Engineer: The target is an HTH crp-type domain-containing protein from Methylobacterium platani.

Target sequence: MGRRSAGASVAHLFCELYLKLEVVGLARDHTYQLPLTQQDVGDARGLSNVHVNRVLRDLRESGLISWRRGGLEITDWQELAKLCDFDPTYLHLDRGAT

Starting antibody Fv, numbered sequentially along each chain: VH: QVQLVQSGAEVKKPGASVKVSCKASGYTSPFFYINWVRQAPGQGLEWIGVIQFFRGITWLDQKFKDRVTITVDKSTSTAYMELSSLRSEDTAVYYCARRDFGRGDFQYWGQGTLVTVSS VL: EIVLTQSPATLSLSPGERATLSCRASESVLYDGINELNWFQQKPGQPPKLLIHAASYLASGVPSRFSGSGSGTDFTLTISSLEPEDFAVYFCQQYKRGIATFGGGTKVEIK

Modelled complex:
């Protein structure tokens, strides 16, 4: 965590959740249900309300996510993953034989 | 240490264009914004626009919309602001200022570039 | 779009005195629960220096004699006891929705 920014921390959460949910069939097309508040995301990442609100605003305005009525869409996976230098190897995901 | 270094002073005639550069160094991530702000002699600060360094998305003040182009060159870590159809009232010091992704503070500013427009 | 009006235009004070600077916005600068108003100090020949962000949060390295307050449309910068280096021009800035505007400035000058 040492040099990971708040934006990278939140982006990482969203990417990680997508992959975990996709494995169990609860996410598709970079979209899943995330019935959390902005404060919940801030609490999960150890961010103040001001900080989390600015991060989420930047993510939305940069065209990286859309978060409406509990549905989260990662609108540009490659850029969101780049923001957090996302490496899914630690998740040990098995996507099967497709 | 984050630094923003701007190109040198320019003297231009009315009707010409000027392109000011702002080189960003001392950072480990491209996830920041470069804002452009000018200050005419003895006057206040006037915001021109902003560019997202990593995606190149821009937003400009309506006053400048038809005359300003803001761009980035990621390979040199440099942002540019080009102002066309110069008039004498465009004489000002032009600043770049950095805002990091997820922050609302403008802590890092370039040294300023004086642009003088005279006939 | 959002006009910021600073008052007074000039504040003539002596070292050790309290300075109170006002910034009023033509519409609320509240965005997603944050008052997006910054305060800057500027000395001759220098770029602006950030003092306060989000109306009341002290920027890194700024002395505690500086404070910001207010919400919505009315904001105040206070310098509790002026030091010689505090005689400068102060600007407020709104940064709502990624669009910035600045106030006209308040010059704090030595009496």
């Amino acid at each position: 965590m040492g040099r990971r920014s708040a934006g990278a921390s939140v982006a990482h959460l969203f990417c990680e959740l997508y992959l975990k949910l996709e494995v169990v069939g609860l996410a598709r097309d970079h979209t899943y249900q995330l019935p959390l508040t902005q404060q919940d995301v801030g609490d999960a990442r150890g961010l103040s309300n001001v900080h989390v609100n600015r991060v989420l605003r930047d993510l939305r305005e940069s065209g990286l996510i859309s978060w409406r009525r509990g549905g989260l869409e990662i609108t540009d996976w490659q850029e969101l993953a780049k923001l957090c230098d996302f490496d899914p190897t630690y998740l040990h995901l098995d996507r099967g034989a497709t | 240490q984050v630094q923003l270094v701007q190109s040198g002073a320019e003297v231009k005639k009315p009707g010409a264009s000027v392109k000011v550069s702002c080189k960003a160094s001392g950072y480990t991530s491209p996830f920041f914004y470069i804002n452009w702000v000018r200050q005419a002699p003895g006057q206040g600060l006037e915001w021109i626009g902003v560019i997202q360094f990593f995606r190149g998305i821009t937003w400009l003040d309506q006053k400048f919309k038809d005359r300003v182009t803001i761009t980035v060159d990621k390979s040199t870590s440099t942002a540019y602001m080009e102002l066309s159809s110069l008039r004498s009232e465009d004489t000002a010091v032009y600043y770049c200022a950095r805002r990091d992704f997820g922050r609302g503070d403008f802590q890092y500013w370039g040294q300023g570039t004086l642009v003088t427009v005279s006939s | 779009e959002i006009v910021l009006t600073q008052s007074p235009a000039t504040l003539s004070l002596s070292p050790g005195e309290r300075a109170t600077l006002s910034c009023r916005a033509s519409e609320s600068v509240l965005y997603d629960g944050i008052n997006e108003l910054n305060w800057f100090q500027q000395k001759p020949g220098q770029p602006p220096k950030l003092l306060i962000h989000a109306a009341s949060y002290l920027a890194s390295g700024v002395p505690s004699r500086f404070s910001g307050s207010g919400s919505g449309t009315d904001f105040t910068l206070t310098i509790s006891s002026l030091e010689p280096e505090d005689f400068a021009v102060y600007f407020c800035q709104q940064y709502k929705r990624g669009i910035a505007t600045f106030g006209g400035g308040t010059k704090v000058e030595i009496k």

Analyst: All structures and outcomes here are computed predictions, with no binding measurements behind them.

Engineer: What happens with VH Phe101 to Leu and VL Gly98 to Asn?

Analyst: This candidate is predicted to bind better and becomes the template. Leu101 keeps the packing against target Asp58 and Leu59 but gives up Gly7 and Leu83. VL Asn98 hydrogen-bonds to target Glu61, where glycine had no steady contact. That bond may help, though neither mutation is tested alone.

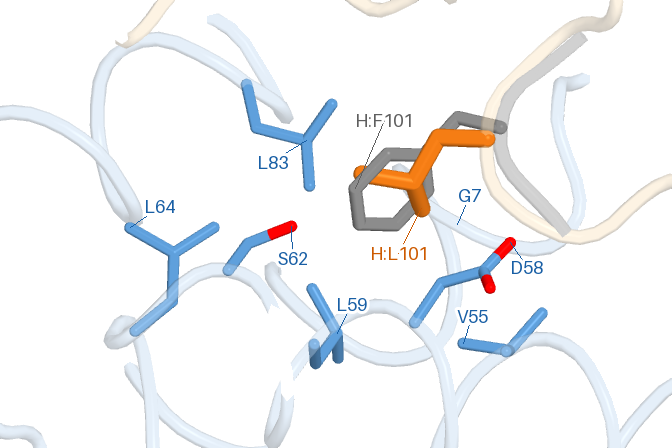
VH Phe101 to Leu near target Asp58, Leu59 and Leu83, with the old side chain gray, the new orange and target residues blue. Only one of the repeated predictions is pictured each time, with dashes for its possible hydrogen bonds; the text goes by what most predictions agree on, which may be fewer bonds.

Engineer: And VH Ile57 to Val with VH Arg103 to Ser?

Analyst: Predicted binding is about the same, so the template stays. Both original residues only graze the target, which may explain why shortening them matters little.

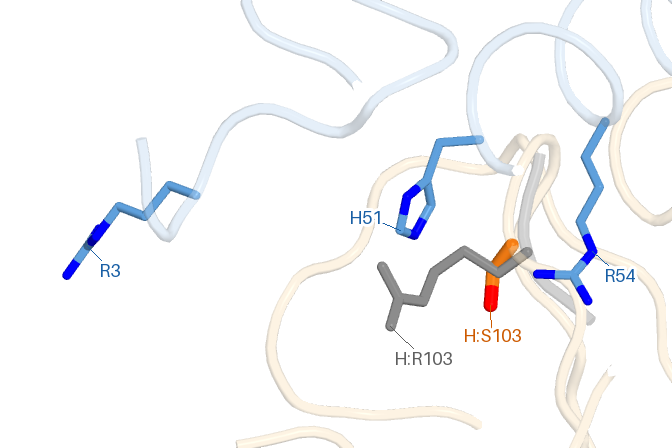
VH Arg103 to Ser near target His51 and Arg54.

Engineer: What about VH Arg99 to Leu and VH Gly104 to Thr?

Analyst: The pair is predicted to bind far worse, with no reliable placement on the target. Leucine cannot keep Arg99's salt bridge to target Asp58, and threonine adds bulk where Gly104 brushes target Arg54. Either could be responsible.

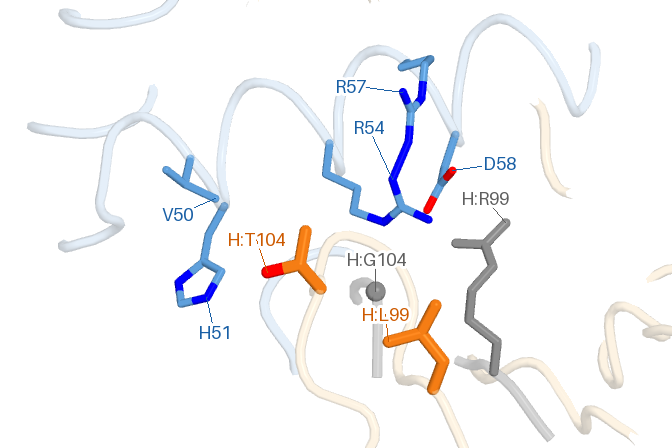
VH Arg99 to Leu and Gly104 to Thr near target Arg54, Arg57 and Asp58.

Engineer: How do VL Asp32 to Tyr and VL Glu36 to Gln fare?

Analyst: Far worse in predicted binding, and the pose is uncertain. In the template, Glu36 forms salt bridges with target Arg54 and Arg57, while VL Asp32 lies against that same Arg57. Removing negative charge beside these arginines probably hurts.

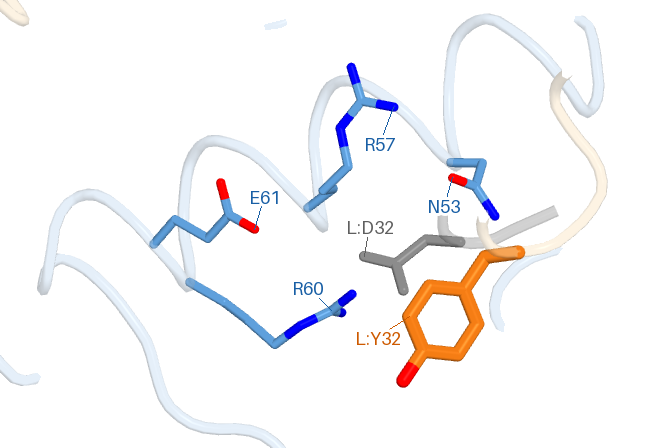
VL Asp32 to Tyr, overlaid on the template's pose near target Asn53, Arg57 and Arg60.

Engineer: Take VH Tyr33 to Asn with VH Gly102 to Ser.

Analyst: That is predicted to bind far worse, without a dependable pose. Tyr33 normally rests on target Asp58 and hydrogen-bonds to Ser62, and asparagine may fall short. VH Gly102 bonds to target Asp58 through its backbone, an approach a side chain could obstruct.

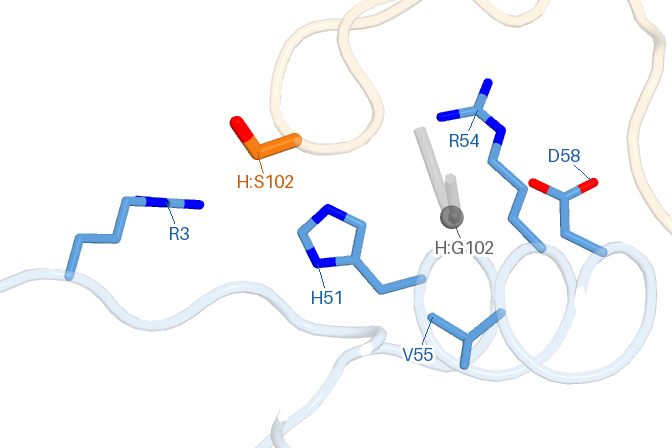
VH Gly102 to Ser, overlaid on the template's pose near target Arg54, Val55 and Asp58.

Engineer: What of VH Arg99 to Pro and VL Asn98 to Lys?

Analyst: Binding is predicted to be far worse, and no convincing complex emerges. The mutations replace the salt-bridge partner of target Asp58 and a hydrogen-bond partner of Glu61. Proline may also distort the VH loop.

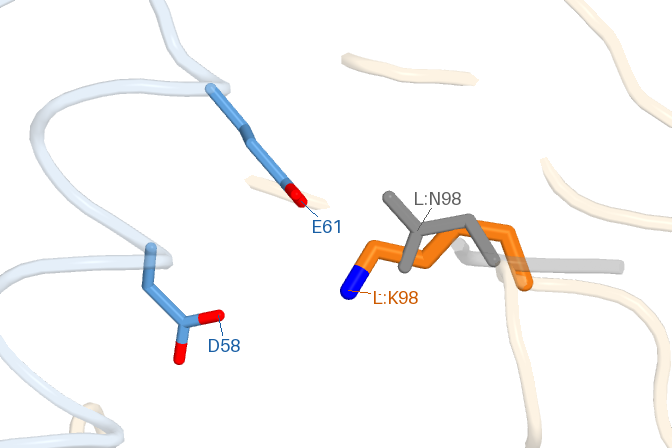
VL Asn98 to Lys near target Asp58 and Glu61.

Engineer: And VH Arg99 to Glu with VL Asn98 to Arg?

Analyst: This is predicted to bind about as well as the template, which stays. VH Glu99 puts a like charge beside target Asp58, but VL Arg98 forms salt bridges with target Asp58 and Glu61. Positive charge supplied from the other chain may compensate.

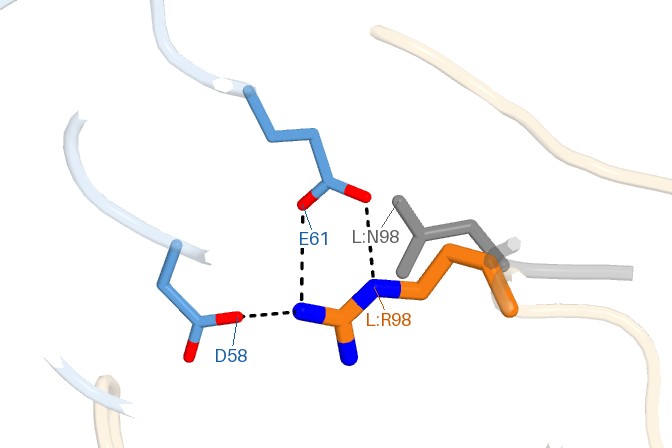
VL Asn98 to Arg near target Asp58 and Glu61.

Engineer: What about VH Gln52 to Asn and VL Ile34 to Val?

Analyst: The candidate is predicted to bind better, so both mutations join the template. Asn52 retains the hydrogen bond to target Ser62 but loses the packing there. VL Val34 still touches target Val50 while releasing Asn53 and Arg54. Shorter side chains may fit more easily, but the contacts don't explain the gain.

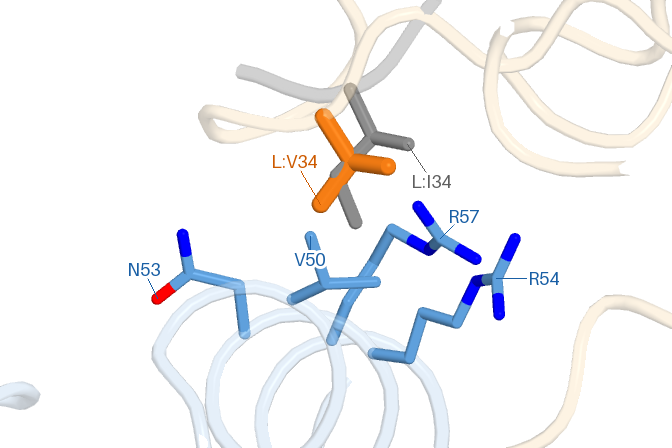
VL Ile34 to Val near target Val50, Asn53 and Arg54.

Engineer: How about VH Phe31 to Thr with VL Asp32 to Asn?

Analyst: It is predicted to bind worse. Thr31 reaches target Leu83 but no longer Lys82. VL Asn32 loses aspartate's salt bridge to target Arg60 and its backbone hydrogen bond to Asn53. Lost packing and lost charge could both contribute.

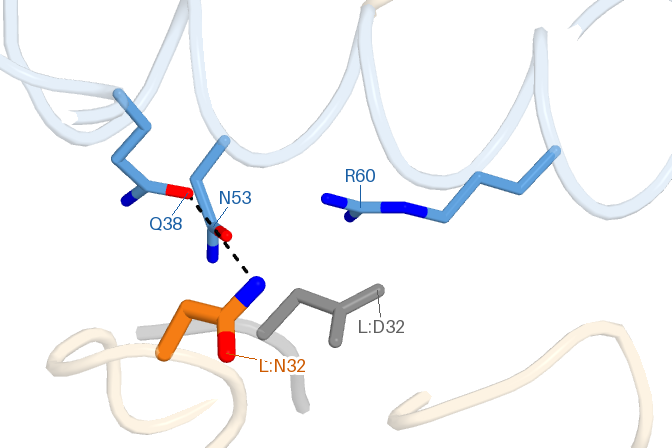
VL Asp32 to Asn near target Asn53 and Arg60, with the template overlaid on the candidate's pose.

Engineer: Take VH Arg99 to Tyr and VL Tyr95 to Asp.

Analyst: Predicted binding is far worse. Asp95 replaces tyrosine's hydrogen bond to target Arg57 with a backbone bond and salt bridges to Arg54 and Arg57. However, VH Tyr99 only skims target Asp58, and VL His53 loses its bond to target Arg54. The new salt bridges apparently cannot offset the losses.

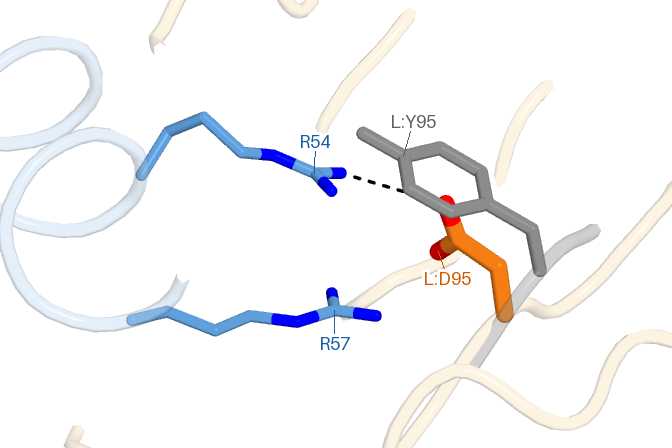
VL Tyr95 to Asp near target Arg54 and Arg57.

Engineer: What do VH Tyr33 to Ile and VL Val34 to Tyr give?

Analyst: A candidate predicted to bind far worse. Ile33 loses the hydrogen bond to target Ser62 and most contact with Asp58. VL Tyr34 adds packing against target Asn49 and Asn53 and bonds to Val50's backbone, so extra contact there is no guarantee of improvement.

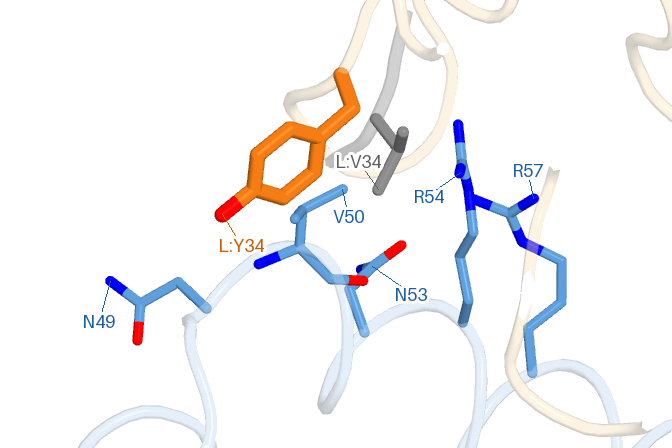
VL Val34 to Tyr near target Asn49, Val50 and Asn53.

Engineer: And VH Tyr33 to Lys with VL Glu36 to Trp?

Analyst: This pair is predicted to bind far worse, with no trustworthy pose. Lysine lacks the ring that rests on target Asp58, and bulky, neutral tryptophan cannot form salt bridges with target Arg54 and Arg57.

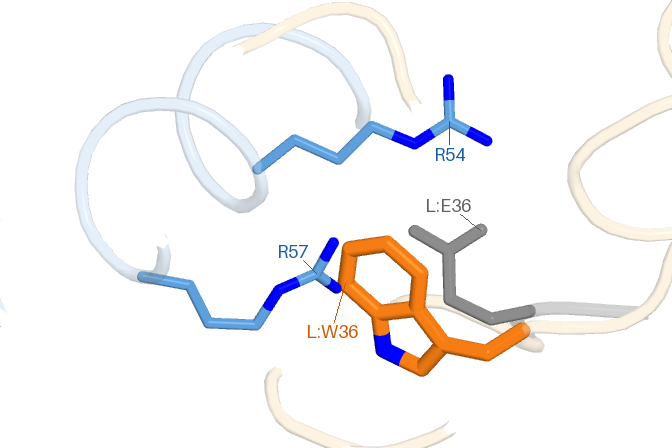
VL Glu36 to Trp, overlaid on the template's pose near target Arg54 and Arg57.

Engineer: What about VH Phe31 to Trp and VH Phe54 to Arg?

Analyst: Predicted binding is essentially unchanged, and the template stays. Trp31 keeps target Leu83 and trades Lys82 for Leu64. The new VH arginine exchanges packing against target Ser62 for a salt bridge to Glu79, but sits near positive Lys82. These effects may cancel.

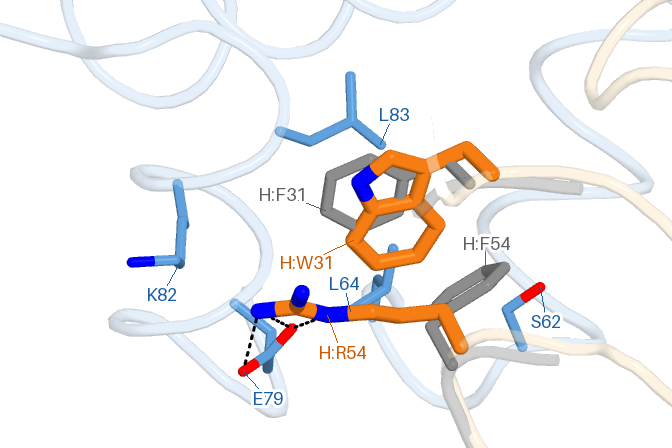
VH Phe31 to Trp and Phe54 to Arg near target Leu64, Glu79, Lys82 and Leu83.

Engineer: How do VH Leu101 to Tyr and VH Gly102 to Tyr fare?

Analyst: The prediction is far worse binding, with the pose unresolved. Phenylalanine fits at VH 101 in the starting design, so crowding where VH Gly102 meets target Asp58 is a plausible cause, though unproven.

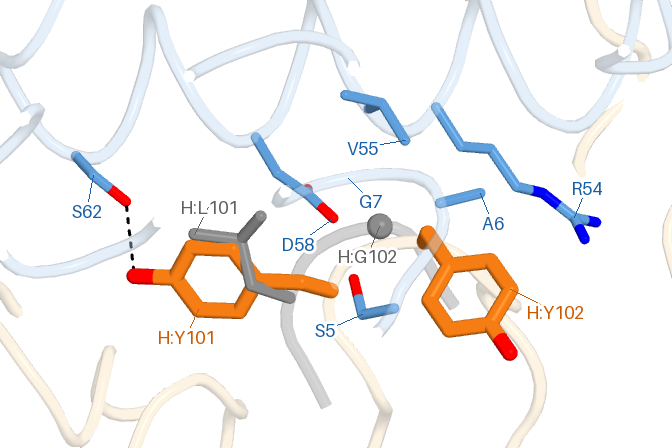
VH Leu101 to Tyr and Gly102 to Tyr near target Gly7, Val55 and Asp58.

Engineer: Take VH Phe31 to Asp with VH Arg99 to Tyr.

Analyst: It is predicted to bind far worse, and the antibody shifts. Asp31 leaves target Lys82 and Leu83 for Ser5, Ala6 and Gly7. VH Tyr99 hydrogen-bonds to target Arg54 instead of pairing with Asp58, while VH Tyr33 and Asn52 lose their bonds to target Ser62.

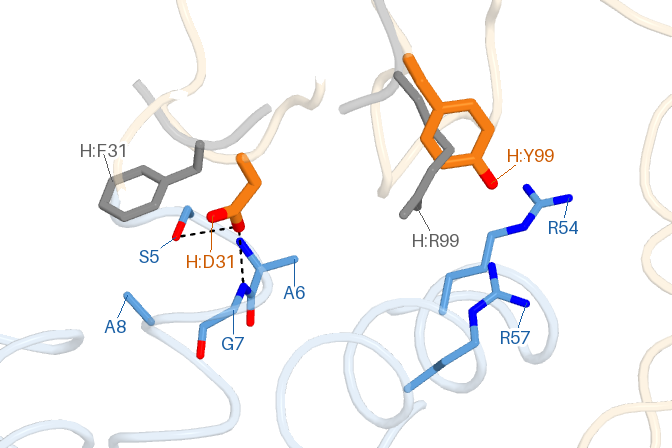
VH Phe31 to Asp and Arg99 to Tyr near target Ser5 and Arg54, with the template overlaid on the candidate's pose.

Engineer: And VH Phe31 to Lys with VL Tyr95 to Phe?

Analyst: Worse binding is predicted. Lys31 touches target Leu83 and bonds to its backbone but loses Lys82. VL Phe95 lacks tyrosine's hydroxyl and loses the hydrogen bond to target Arg57. Either change may matter.

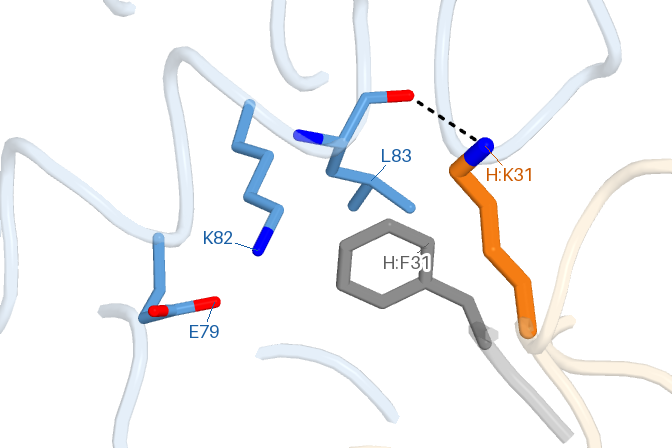
VH Phe31 to Lys near target Glu79, Lys82 and Leu83.

Engineer: Which design comes out best overall?

Analyst: The template carrying VH Gln52 to Asn, VH Phe101 to Leu, VL Ile34 to Val and VL Gly98 to Asn. It is predicted to bind far better than the start, with moderate confidence in the interface.

Final sequence: VH: QVQLVQSGAEVKKPGASVKVSCKASGYTSPFFYINWVRQAPGQGLEWIGVINFFRGITWLDQKFKDRVTITVDKSTSTAYMELSSLRSEDTAVYYCARRDLGRGDFQYWGQGTLVTVSS VL: EIVLTQSPATLSLSPGERATLSCRASESVLYDGVNELNWFQQKPGQPPKLLIHAASYLASGVPSRFSGSGSGTDFTLTISSLEPEDFAVYFCQQYKRNIATFGGGTKVEIK

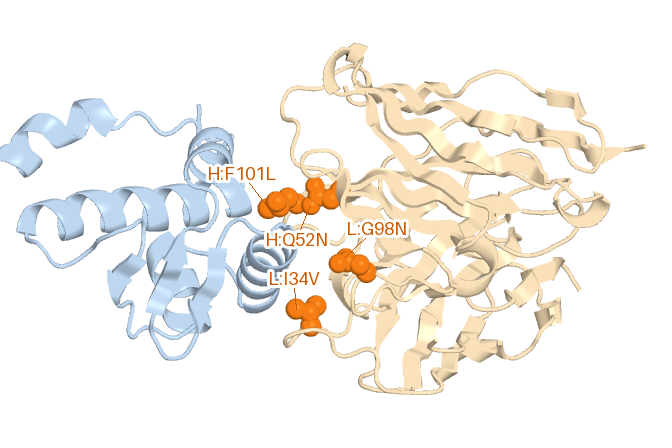
The final complex, with the target pale blue, the antibody pale orange and side chains that differ from the start as orange spheres.

Engineer: What does this target want from a binder?

Analyst: The predictions favor matching the charges along its helix, though paired mutations make each position's role an inference. Target Arg54 and Arg57 take acidic VL Glu36, and target Arg60 takes VL Asp32. Target Asp58 wants an arginine nearby, here VH Arg99, along with the ring of VH Tyr33 and the backbone of VH Gly102.

Around these, the favored design has hydrogen bonds from VH Asn52 to target Ser62, VL Asn98 to target Glu61 and VL Tyr95 to target Arg57. Modest hydrophobic side chains suit VH 101 and VL 34, and an aromatic suits VH 31 against target Leu83. The predictions argue against neutralizing the VL acids, replacing VH Tyr33, adding a side chain at VH Gly102 or leaving target Asp58 without a positive partner.